Variants of a minibinder against depactin

A methionine on a helix of depactin, from the starfish Asterias amurensis, lay at the centre of this binding site. An isoleucine, several lysines and serines shared its helix, and nearby strands contributed a phenylalanine and a glutamate. All structures and binding effects described here were computed rather than measured.

The target sequence: PQSGTALDENVKEEIRAFKMDQSKVKVPWMLLEIVQNDDRIDVVKVTKKAGPSDNLETLREELKQREVVYFVLDYEPSEEKRAKHNIPKGKTYPLTCFWSMETANIKLKMKYSSTVGTLKSATSTLKTYLEAHDFDDLSEEAIGDKIKNF

The starting 72-residue minibinder: SDAEEEAADQELLRFAYDLRDQAVAKGGTPDDPSDRHFFYYFRKTLREVAESRENRRHRRHGKHGGGALPLR

Two binder helices met the site. From the first, L12 lay against target I106 and K107, while F15, A16 and L19 gathered around target M110. From the second, F38 and T45 also touched that methionine, and Y41 lay alongside it. Each candidate was made from the template, meaning the best design so far, and compared with it.

The first candidate carried F15Q, Q22N, K26T and H37R. In the template, F15 rested on target K107 and M110, Q22 touched target G4, K26 grazed target T5 and T118, and H37 hydrogen-bonded to target E131. The predicted outcome for binding was a decline. R37 formed a salt bridge with E131, and N22 and T26 hydrogen-bonded to the target's N-terminal backbone, but Q15 held only K107. Losing the ring against M110 may have outweighed the new polar contacts, though no mutation was isolated.

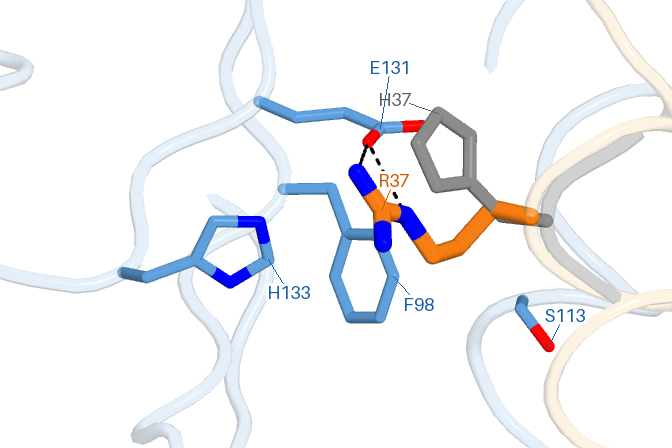
H37R beside target F98, S113, E131 and H133, with the old side chain gray, the new one orange and target residues blue. Here and below, any dashes link polar atoms that lie close in one sampled model; the text counts only contacts that most of the models share.

Next came A25L, at a position without steady target contact, and S34Q, at a loop serine that brushed target S113 and V116. Introducing them decreased the predicted affinity. L25 stayed clear of the target, while Q34 hydrogen-bonded to target Q2 and touched G117. These contacts did not explain the loss.

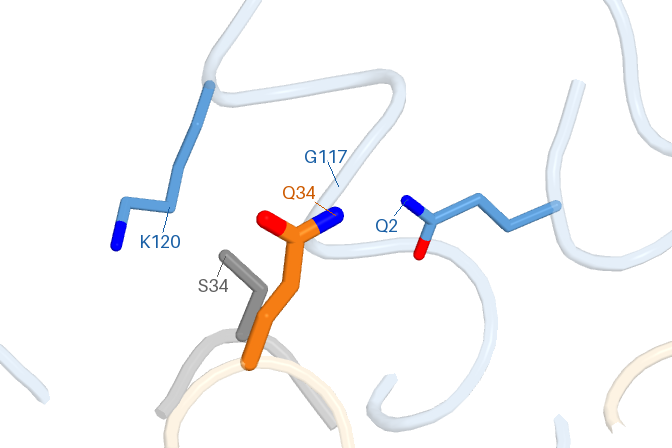
S34Q with target Q2, G117 and K120.

The third candidate combined L19F, S34D, Y41D and K44E. L19 had touched target M110 and K111, and Y41 had spanned target I106, K109 and S113, whereas S34 and K44 made only glancing contacts. With these introduced, the modelled affinity fell sharply. The binder could no longer be placed reliably, leaving no contacts to interpret. Trading a broad aromatic ring for a small charged group beside an isoleucine was one plausible cause.

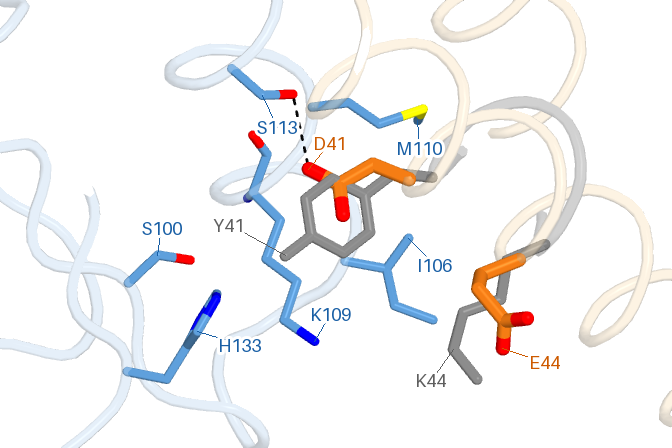
Y41D and K44E with target I106, K109, M110 and S113.

F42L and T45I altered the second helix, where F42 skimmed target M110 and T45 sat against it. In this variant, predicted recognition of the target was far poorer than in the template. Again no dependable binding arrangement emerged. Isoleucine may have crowded the methionine, or F42 may have been supporting the binder's own fold.

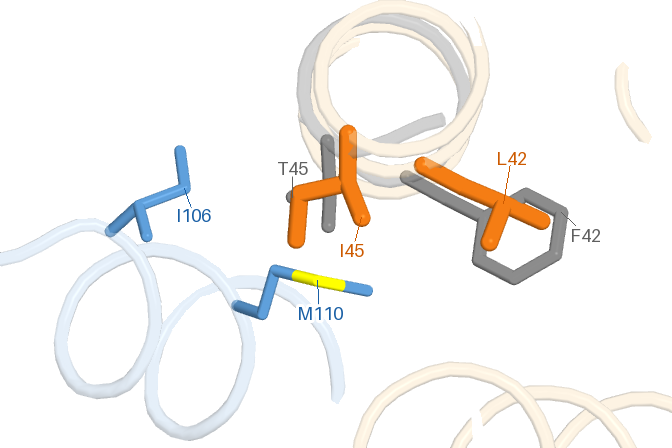
T45I and F42L with target I106 and M110.

The fifth candidate paired F15Y, at the ring lying on target K107 and M110, with H37M, at the histidine bonded to target E131. As a result, computed affinity increased greatly, and this became the template. Y15 kept the same partners, M37 lay against target F98 and E131, and binder S34 gained a hydrogen bond to target K120. A flexible, nonpolar methionine plausibly suited the phenylalanine, although the two mutations were not separated.

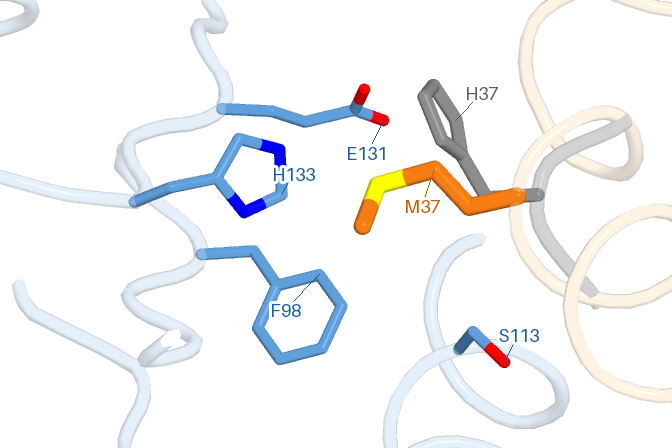
H37M with target F98, S113, E131 and H133.

Y15F then restored phenylalanine against target K107 and M110, and A23M lengthened a residue with no steady target contact. The predicted outcome was a slight improvement, and both were carried forward. F15 kept those partners, while M23 reached target S3 and S114, perhaps filling space that alanine left empty. The tyrosine hydroxyl appeared dispensable, at least with M23 present.

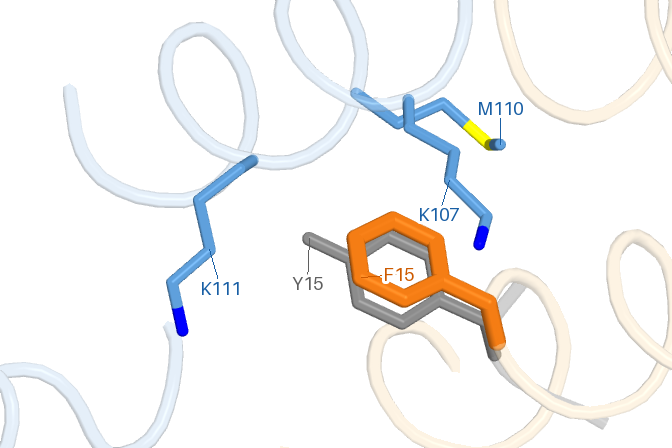
Y15F with target K107, M110 and K111.

In the seventh candidate, K44E reversed a charge at the fringe of target I106, and T45A shortened a residue touching target M110. Introducing them left predicted affinity about unchanged, so the template stayed. E44 formed a salt bridge with target K109 and A45 still reached M110, but binder M37 lost its hold on target F98 and E131. The gain and loss may have cancelled.

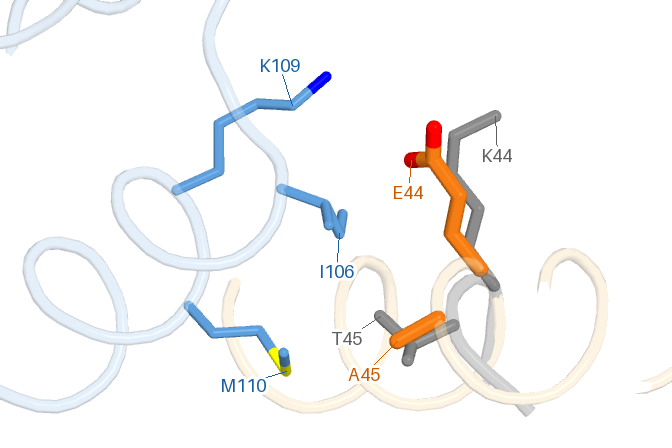
T45A and K44E with target I106, K109 and M110.

E11D shortened an acid paired with target K107, and M37R replaced the methionine lying on target F98 and E131. With both introduced, modelled affinity held roughly steady, and the template was retained. D11 preserved the salt bridge. R37 gave up F98 but touched target S113 and paired with E131, suggesting that a charge pair could stand in for nonpolar packing here.

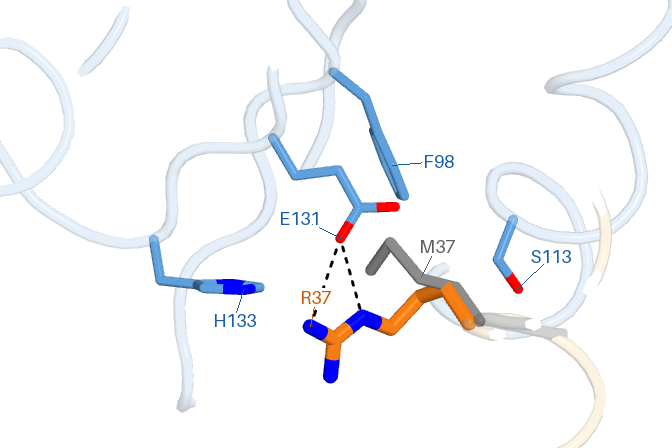
M37R with target F98, S113, E131 and H133.

The ninth candidate put E11D with K44E, changing the partner of target K107 and the lysine that brushed target I106. Predicted recognition was about equal to that of the template, which stayed. D11 again paired with K107, while E44 only grazed I106. Its earlier salt bridge to target K109 did not recur, so that pairing was probably marginal.

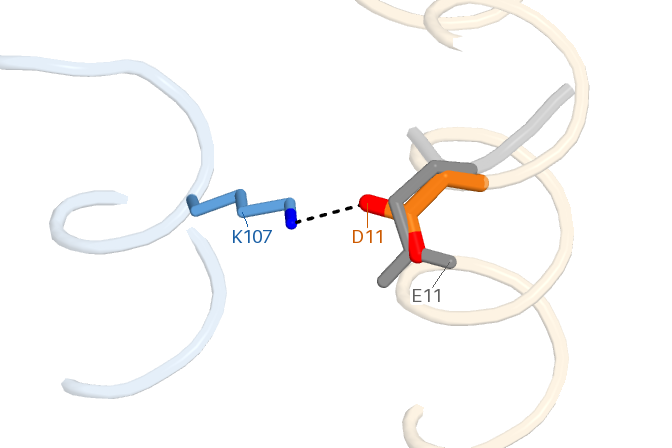
E11D with target K107.

G28V changed a loop glycine lightly touching target P1, and Y41V removed the ring spanning target I106, K109 and S113. As a result, computed affinity decreased steeply. V28 made no steady contact. V41 touched target I106, K109 and M110 but no longer S113, and binder S34 lost its hydrogen bond to target K120. Valine probably could not cover the helix as tyrosine had, though replacing the glycine might also have strained the loop.

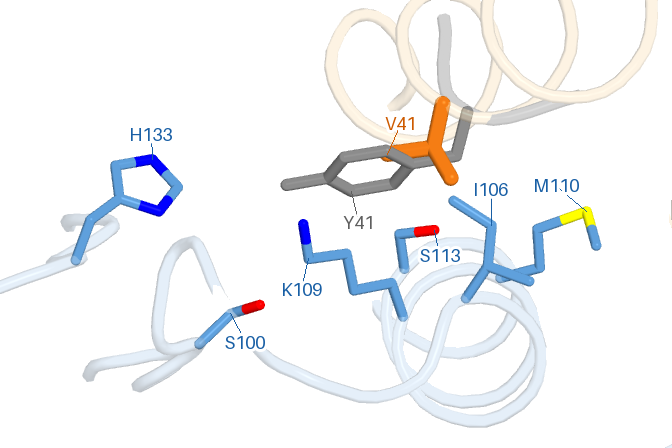
Y41V with target I106, K109, M110 and S113.

The eleventh candidate carried K26Q, D32N, S34A and M37R. K26 had skimmed the target's N-terminus, D32 had no steady partner, S34 bonded to target K120, and M37 lay on target F98 and E131. The predicted outcome was essentially no change, and the template stood. Q26 and N32 made no lasting contacts, A34 lost the hydrogen bond, and R37 paired with E131. Either the serine's bond was worth little, or new contacts, including binder Q22 with target Q2, made up for it.

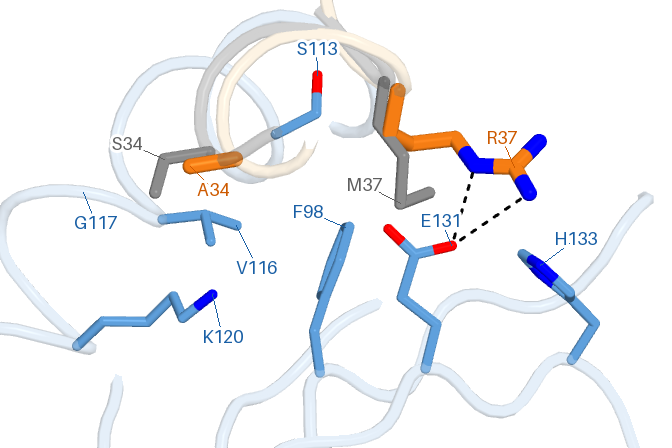
M37R and S34A with target F98, S113, V116, K120 and E131.

E11D, D32N, M37R and E48M came together next. E11 had paired with target K107 and M37 had touched target F98 and E131, while neither D32 nor E48 engaged the target steadily. Introducing the four slightly increased predicted affinity, and all entered the template. D11 and R37 made their familiar salt bridges, N32 stayed free, and M48 settled against target I106, although binder K44 now sat near the like charge of target K109. Since the other three mutations had appeared in neutral candidates, the added nonpolar contact from M48 was the likeliest explanation, but it was not tested alone.

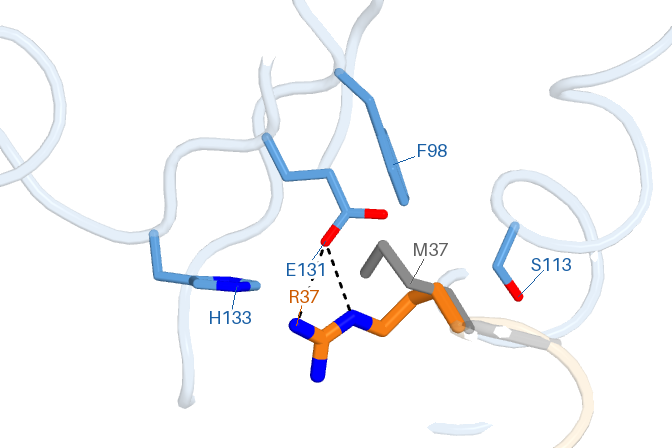
M37R near target F98, S113, E131 and H133.

The thirteenth candidate combined Y41Q, at the ring across target I106, K109 and S113, with T45V, beside target M110. With these introduced, modelled affinity fell. Q41 still touched K109 and hydrogen-bonded to S113 and the M110 backbone, but lost I106, which V45 now reached along with M110. The polar bonds seemingly did not replace the aromatic surface, though the valine may have shared the cost.

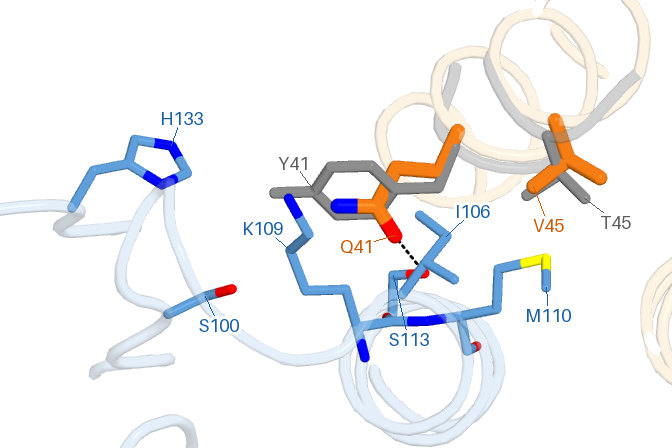
Y41Q and T45V with target I106, K109, M110 and S113.

Another candidate carried F15G, K26Q, S34Y and F38T. F15 had covered target K107 and M110, K26 had no steady contact, S34 bonded to target K120, and F38 lay on target M110, S113 and S114. In this variant, predicted recognition was far poorer than in the template. No trustworthy complex was obtained. Removing two rings from around M110 probably undid the core of the interface, and glycine may also have loosened the first helix.

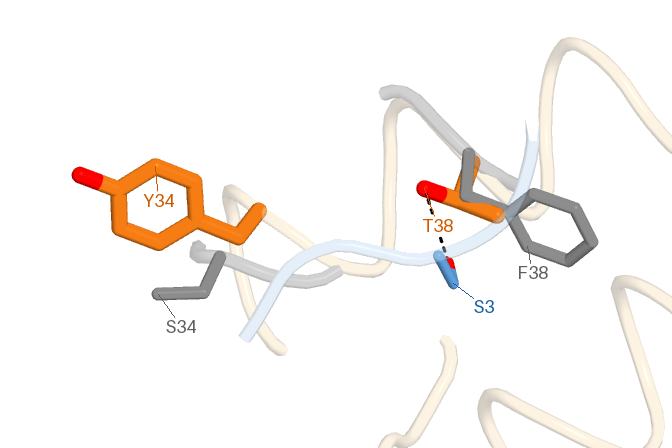
F38T and S34Y with target S3, showing the old binder laid onto the new pose.

The best design overall was the twelfth candidate, which differed from the start by E11D, A23M, D32N, H37R and E48M. It was predicted to bind far better than the start, with a confidently modelled interface.

Its sequence: SDAEEEAADQDLLRFAYDLRDQMVAKGGTPDNPSDRRFFYYFRKTLRMVAESRENRRHRRHGKHGGGALPLR

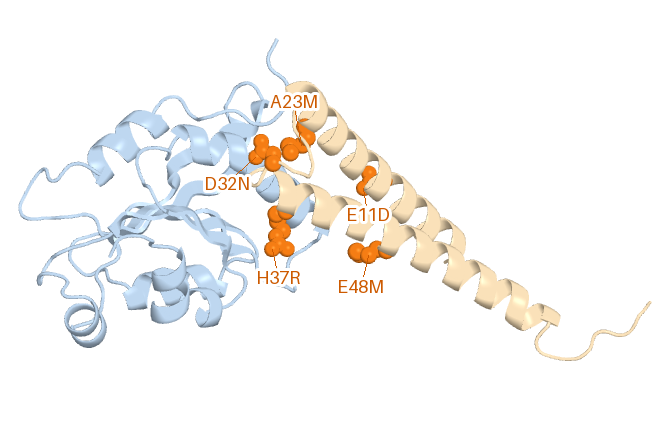
The whole final complex, with the target pale blue, the binder pale orange and side chains that differ from the start as orange spheres.

The predictions favored a largely nonpolar cradle for target M110, built from binder F15, A16, L19, F38 and T45, with Y41 stretched across target I106, K109 and S113. Binder position 15 accepted phenylalanine or tyrosine, and position 45 threonine or alanine. Binder L12 covered target I106 and K107, and methionines at binder positions 23 and 48, reaching target S114 and I106 respectively, accompanied small gains. At the rim, either acid at binder position 11 paired with target K107, while position 37 suited a long side chain, methionine against target F98 or arginine against target E131.

The predictions disfavored candidates that lost an aromatic ring at binder position 15, 38 or 41, as well as the pairing of F42L with T45I, though all of these changes were judged in combination. Extra hydrogen bonds to the target's N-terminus brought no evident benefit. The best modelled binding came from keeping the aromatic core intact and extending the packing around its edges.